Nanobody substitutions against Shewanella phosphoglycerate mutase

The target is phosphoglycerate mutase from Shewanella: MSNASASTSHKTSTIFLVRHGEKQTGEDPQLTEQGKNRALALANTLSAIKLDAVYSTQYQRTEQTALPTANSQYLKISYYNPRELAEFASQLQLNSGAKVLVVGHSNTTPKLVNLLGGEPGTEINEKSEFDRLYIVTIFAPSSSEKPAAQVSTTLLKY

The starting nanobody, numbered sequentially rather than by an antibody scheme: QVQLQESGGGLVQAGGSLRLSCTTSGFTFSIDVLSWFRQAPGEEREFVGAIELVFDSTDYADSVKGRFTISRDNAKNTFYLQMNSLKTEDTAVYYCAAIVRPRSLSGRNKTYWGQGTQVTVSS

This is the structural model for those sequences.
């Protein structure tokens, strides 16, 4: 940390959440060429933001979606357990001030948005929707007089 | 001790149907993926289909889409491969497999295989 007072002067966390890109068939499939191009587009979309972490599940399709962003930000992929989303949501909420990317799956990504206090909207169409970018912003109160964090959700497509 | 046991193989005429079963036992931890593979004589083992349990999603090889369906009966620790509209090229030994993630994120996935069951489709 180069300046502790600067890093503690705001308590806004920003969590970017996406599903993995387009995938092949198989028991642990890799991305298609279209999916790889989507992963590159994701990295470009987030390129003006300095990320603190990139999270993925331990599946080839999510890792490959996360990897161009992780590489371009000089970060290693950190893993989370998709069976323990509530615990992971709590971990993300406690990391105040962070900006992170979370790559997940058609069911886990909206569930995690909801667990963070956001609004996931409709279910992801598993056959056709690979382009949702959720932006969940968590503004933690700076005083104990406000017991609940404020959360906003923006859904873009990329 | 972890075990997978296939059953339900046999001889069937082309156009017919067969249901394979895979019973799992001895797992003290959650299974992530249940899958079917097959191997014809002289061929490499090929993917048939899978269900990803944490995501509740299925995927199938192109050669079997629309003809084969994976389902489960959790009360019996059994998952199934329903094979319809069978063709002679479906003749193979069918294997079930289970992929288990370790409880620690630092561990490696482990794959457990059944012994296989023969399916023979005659013309």
């Amino acid at each position: 940390m180069s300046n502790a007072s600067a890093s503690t002067s705001h308590k806004t966390s920003t969590i970017f959440l996406v599903r993995h890109g387009e995938k092949q068939t198989g028991e642990d499939p890799q991305l298609t060429e279209q999916g790889k191009n989507r992963a590159l587009a994701l990295a470009n979309t987030l390129s003006a933001i300095k990320l603190d972490a990139v999270y993925s599940t331990q599946y080839q399709r999510t890792e490959q979606t996360a990897l161009p962003t992780a590489n371009s930000q000089y970060l290693k992929i950190s893993y989370y357990n998709p069976r323990e989303l509530a615990e992971f949501a709590s971990q993300l909420q406690l990391n105040s001030g962070a900006k992170v990317l979370v790559v997940g799956h058609s069911n886990t990504t909206p569930k995690l948005v909801n667990l963070l206090g956001g609004e996931p909207g409709t279910e992801i169409n598993e056959k056709s929707e690979f382009d949702r970018l959720y932006i969940v912003t968590i503004f933690a109160p700076s005083s104990s007089e406000k017991p609940a964090a404020q959360v906003s959700t923006t859904l873009l497509k990329y | 001790q972890v075990q997978l046991q296939e059953s339900g193989g046999g001889l069937v005429q082309a156009g017919g149907s067969l249901r394979l079963s895979c019973t799992t036992s001895g797992f003290t931890f959650s299974i992530d993926v249940l899958s079917w593979f097959r191997q014809a004589p002289g061929e490499e083992r090929e993917f048939v289909g899978a269900i990803e349990l944490v995501f509740d999603s299925t995927d199938y090889a192109d050669s079997v889409k629309g003809r084969f369906t994976i389902s489960r009966d959790n009360a019996k620790n059994t998952f199934y491969l329903q094979m319809n509209s069978l063709k002679t090229e479906d003749t193979a030994v069918y294997y079930c497999a289970a992929i288990v993630r370790p409880r620690s994120l630092s561990g490696r996935n482990k794959t457990y295989w059944g012994q296989g069951t023969q399916v023979t489709v005659s013309s």

All structures and effects on binding here are computed, and none has been tested by experiment.

1. The first design puts tyrosine in place of Ser35 in the binder's CDR1, and predicted binding is much weaker than for the starting nanobody. The small serine only grazes target Glu27. With tyrosine the binder cannot be placed reliably, so its new contacts are unknown, but there may be too little room here for an aromatic ring. The starting nanobody remains the running best.

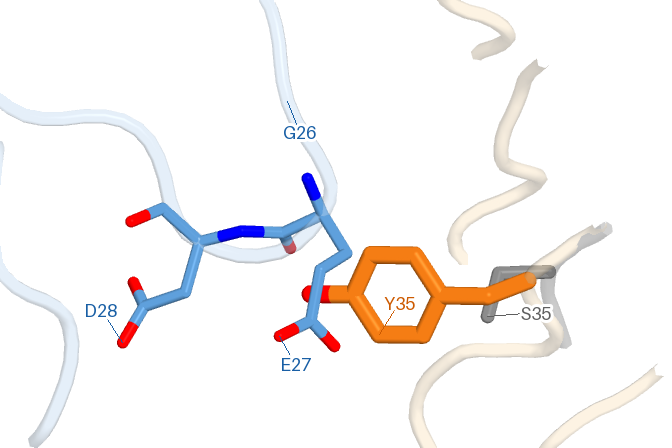
Tyrosine (orange) in place of Ser35 (gray), laid onto the earlier pose, with target Gly26, Glu27 and Asp28 in blue. Dashes in these pictures mark polar contacts in a single prediction; only those that persist from model to model count as bonds in the text.

2. Serine in place of Arg101, in CDR3, is predicted to diminish binding. The arginine hydrogen-bonds to the backbone of target Gln58 and rests against target Tyr59. Serine is probably too short to do either job, although the variant gives no dependable structure in which to check this.

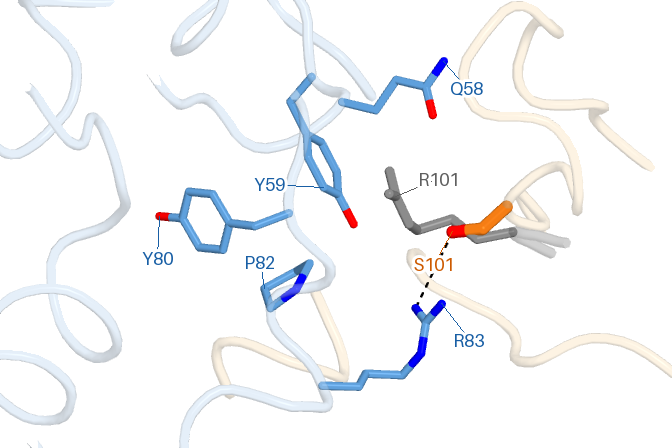
Serine in place of Arg101, with target Gln58, Tyr59, Tyr80, Pro82 and Arg83.

3. With arginine in place of Phe55, in CDR2, predicted affinity is far lower. The phenylalanine lies against target Tyr59, Pro82, His105, Asn107 and Thr108, and its backbone hydrogen-bonds to that same asparagine. How the arginine variant sits is uncertain. A flexible, charged side chain is plausibly a poor match for a surface that accommodates a flat, nonpolar ring.

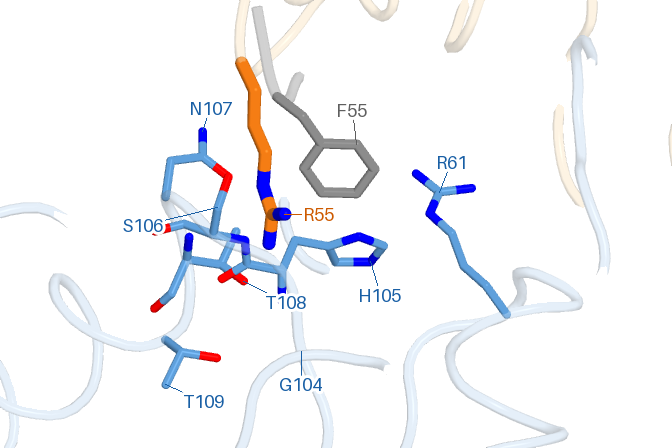
Arginine in place of Phe55, laid onto the earlier pose, with target residues including Arg61, His105, Asn107 and Thr108.

4. Isoleucine in place of Phe55 is predicted to destabilize the complex, though less severely than arginine. This design also lacks a well-defined binding mode. Isoleucine keeps the position nonpolar, which may soften the loss, but its branched shape probably cannot cover target Tyr59, Pro82 and His105 as the ring does.

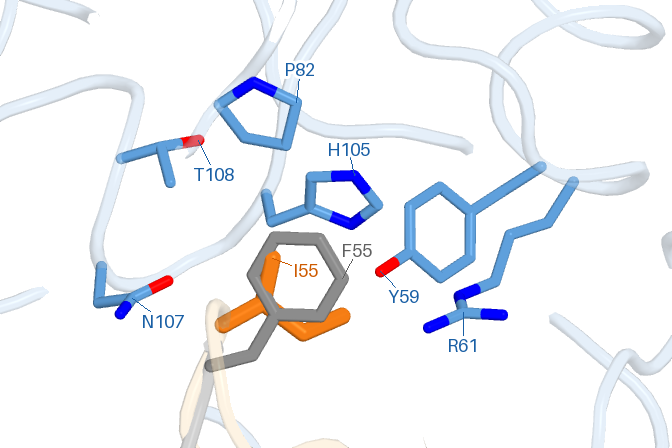
Isoleucine in place of Phe55, with target Tyr59, Arg61, Pro82, His105, Asn107 and Thr108.

5. Tryptophan in place of Val54, also in CDR2, makes predicted binding much weaker. The valine sits against Pro82 and Arg83 in a target loop, whereas the variant has no trustworthy placement. Both side chains are hydrophobic, so the bulk of the indole is a likely difficulty.

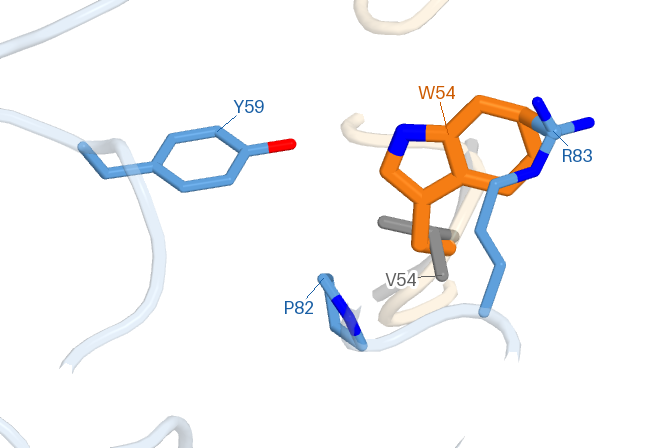
Tryptophan in place of Val54, with target Tyr59, Pro82 and Arg83.

6. Leucine in place of Ile99, in CDR3, is predicted to boost binding greatly. Isoleucine packs against target Glu27, while leucine only brushes Glu27 and Asp28, so the local contacts do not explain the gain. Elsewhere, binder Asp32 gains a hydrogen bond to target Tyr59, and target Glu27 gains packing from binder Val33 and a hydrogen bond from binder Thr111. Binder Asp59 loses its hydrogen bond to the backbone of target Gly26. Moving the side chain's branch point may let neighboring residues settle more favorably. This design becomes the running best, and Leu99 is carried forward.

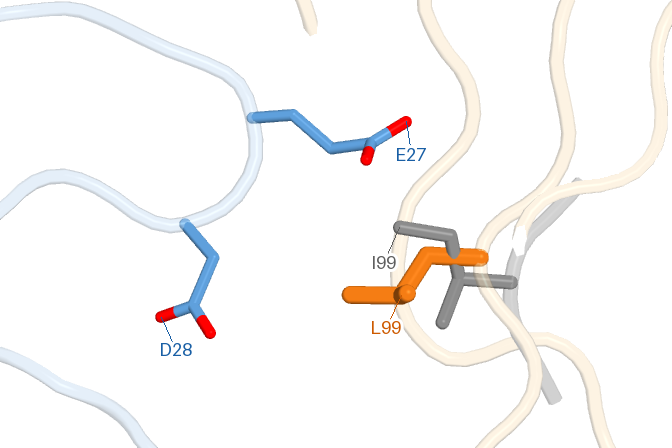
Leucine in place of Ile99, with target Glu27 and Asp28.

7. With serine in place of Phe55, predicted affinity falls far below that of the new running best. The ring's packing against target Tyr59, Pro82, His105 and Thr108 disappears, as does the backbone hydrogen bond to target Asn107, which the serine merely rests against. Together with the arginine and isoleucine designs, this suggests that the site rewards both nonpolar character and a broad aromatic face.

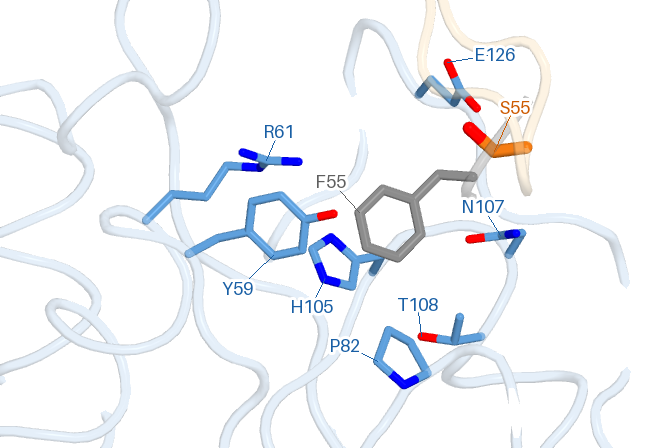
Serine in place of Phe55, with target residues including Tyr59, Pro82, His105, Asn107 and Thr108.

8. Arginine in place of Ser35, in CDR1, is predicted to destabilize the complex greatly. Serine again makes only glancing contact with target Glu27, and the variant's orientation is unresolved. A positive charge might seem a natural partner for that glutamate, but arginine is large, like tyrosine, and limited space would account for both results.

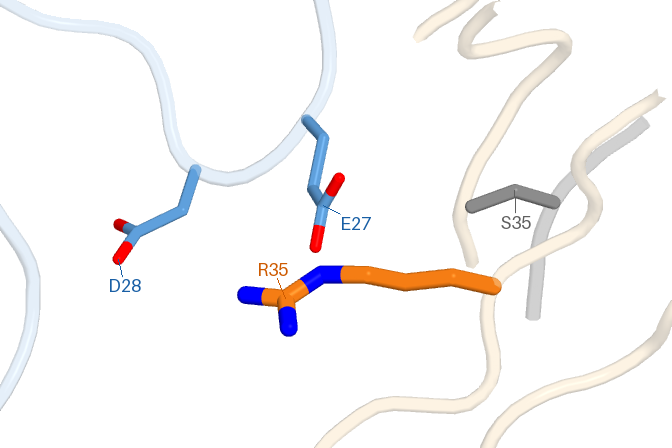
Arginine in place of Ser35, with target Glu27 and Asp28.

9. Leucine in place of Asp59, in CDR2, gives much weaker predicted binding. The aspartate forms a salt bridge with target Lys23 and lies against target Thr25. No reliable complex emerges with leucine. Since it is broadly similar in shape but uncharged, the missing ion pair is the likely cost.

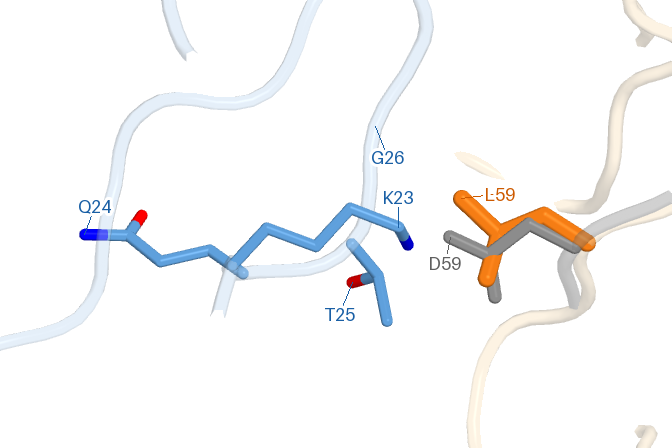
Leucine in place of Asp59, laid onto the earlier pose, with target Lys23, Gln24, Thr25 and Gly26.

10. With glutamate in place of Gly107, in CDR3, predicted affinity is higher. Glycine scarcely reaches target Gln58, whereas the glutamate hydrogen-bonds to it through its own backbone. Binder Leu105 also gains packing against target Tyr80 and Asn81, and binder Arg108 forms a salt bridge with target Glu63. The new carboxylate has no evident target partner, so the benefit may come from a change in the loop's shape or flexibility. Glu107 joins Leu99 in the running best.

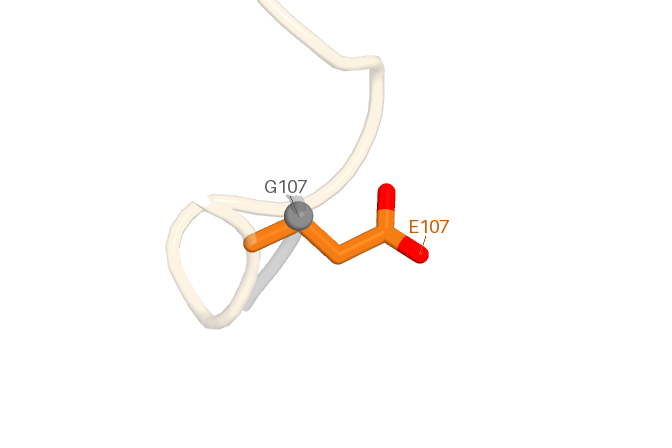
Glutamate in place of Gly107, with no target residue near enough to be drawn.

11. Histidine in place of Glu52, in CDR2, is predicted to diminish binding sharply. The glutamate makes a salt bridge with target Arg61, but histidine finds no consistent partner. The nanobody shifts on the target, and its Leu105 loses contact with target Tyr79 and Asn81. The ion pair therefore appears to help hold the orientation of the whole binder.

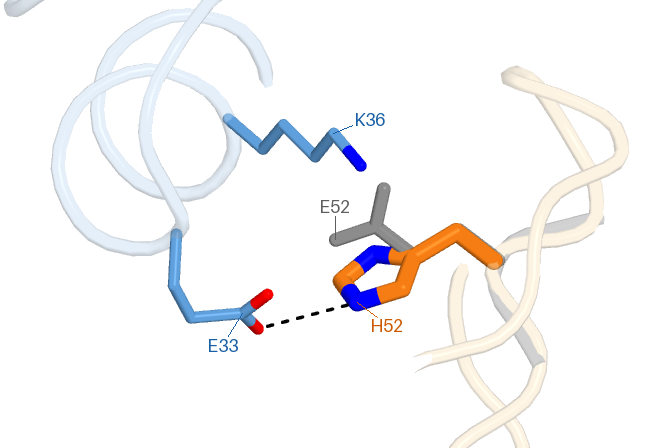
Histidine in place of Glu52, with the earlier binder laid onto the new pose and target Glu33 and Lys36 drawn.

12. Lysine in place of Val54, in CDR2, leaves predicted affinity far lower. Valine's fit against target Pro82 and Arg83 gives way to a complex too uncertain to interpret. Repulsion from Arg83 could contribute, but uncharged tryptophan also fares badly, so the broader inference is that this position needs a compact nonpolar side chain.

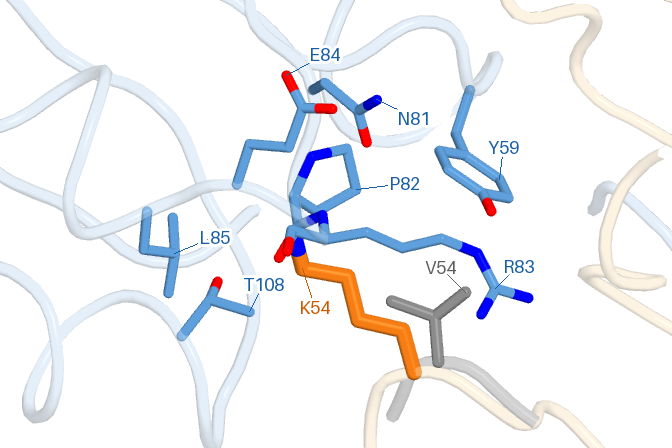
Lysine in place of Val54, laid onto the earlier pose, with target residues including Tyr59, Pro82 and Arg83.

13. Methionine in place of Asn109, in CDR3, is predicted to stabilize the complex. Asparagine hydrogen-bonds to the backbone of target Gln58. Methionine exchanges that bond for packing against target Gln58 and Tyr59, and binder Leu99 now settles against target Asp28. Covering this surface may be worth more than a hydrogen bond that must compete with water. The running best now carries Leu99, Glu107 and Met109.

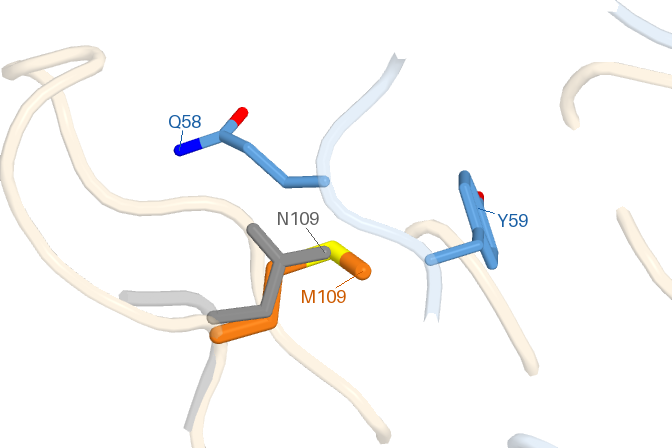
Methionine in place of Asn109, with target Gln58 and Tyr59.

14. With asparagine in place of Val33, in CDR1, predicted binding is weaker. Valine packs against target Glu27, and asparagine instead hydrogen-bonds to that residue's backbone. The new bond apparently does not repay the lost packing and the cost of stripping water from an amide. Even a charged residue such as glutamate offers methylene groups for nonpolar contact.

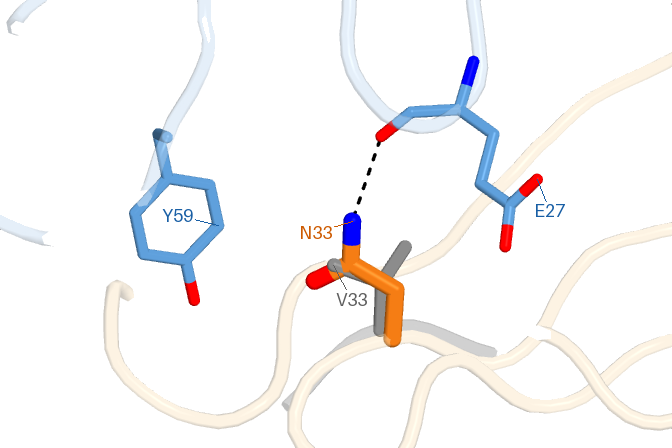
Asparagine in place of Val33, with target Glu27 and Tyr59.

15. Leucine in place of Met109, in CDR3, leaves predicted affinity essentially unchanged. Leucine lies against target Gln58 and Tyr59 just as methionine does, which suggests that a nonpolar side chain of about this size matters more than the sulfur atom. The running best keeps Met109.

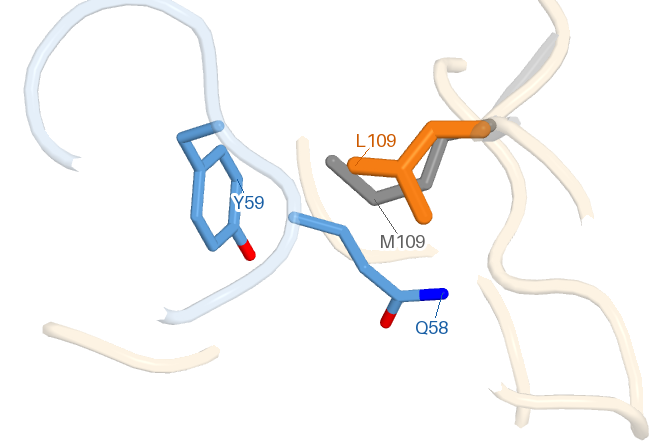
Leucine in place of Met109, with target Gln58 and Tyr59.

16. Threonine in place of Val33, in CDR1, is predicted to diminish binding. Although close to valine in shape, threonine retains only a faint contact with target Glu27. Binder Arg101 gains a hydrogen bond to target Tyr59 but loses its packing against target Asn81 and Pro82, and binder Asp32 loses its salt bridge with target Arg83. As with asparagine, a polar group seems to suit this position less well than plain hydrocarbon.

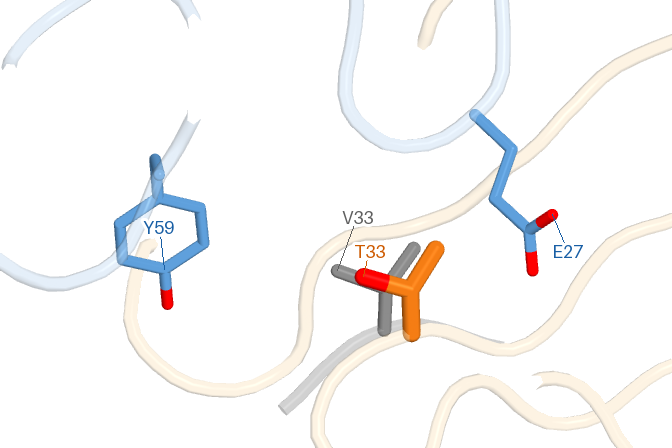
Threonine in place of Val33, with target Glu27 and Tyr59.

The best design overall is design 13, with leucine in place of Ile99, glutamate in place of Gly107 and methionine in place of Asn109. Its predicted binding is much stronger than that of the starting nanobody, and its interface is modeled with confidence.

Its sequence is: QVQLQESGGGLVQAGGSLRLSCTTSGFTFSIDVLSWFRQAPGEEREFVGAIELVFDSTDYADSVKGRFTISRDNAKNTFYLQMNSLKTEDTAVYYCAALVRPRSLSERMKTYWGQGTQVTVSS

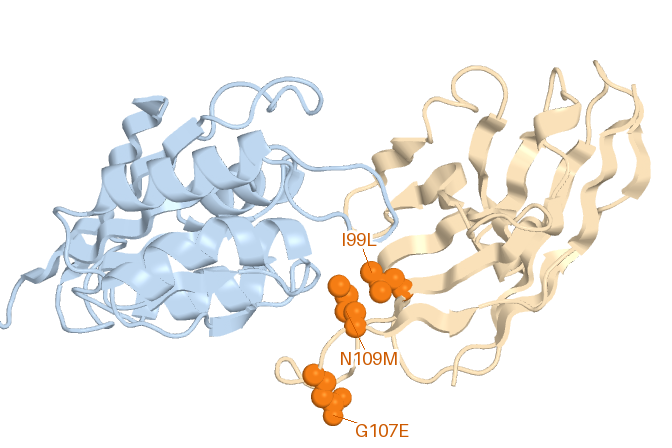
The whole final complex, with the target in pale blue, the binder in pale orange and the side chains that differ from the start as orange spheres.

Against this target, the predictions favor a binder that combines close nonpolar packing with well-placed acidic residues. In CDR2, they favor an aromatic ring at position 55 against target Tyr59, Pro82, His105, Asn107 and Thr108, beside a compact valine at position 54. Binder Glu52 and Asp59 pair with target Arg61 and Lys23, respectively, and the substitution tried at each carries a large predicted cost. Binder Asp32 makes a similar pair with target Arg83, although no design tests it directly.

Around target Glu27 and Asp28, the preferred binder residues are a small serine at 35, a nonpolar valine at 33 and leucine rather than isoleucine at 99. Around target Gln58, Tyr59 and the stretch from Tyr79 to Pro82, the predictions favor a long arginine at binder position 101, glutamate over glycine at 107, and methionine or leucine at 109, with binder Leu105 supplying further packing. They argue against large side chains at 35 and 54, polar ones at 33, shortening Arg101, giving up the ring at 55, and removing the negative charge at 52 or 59.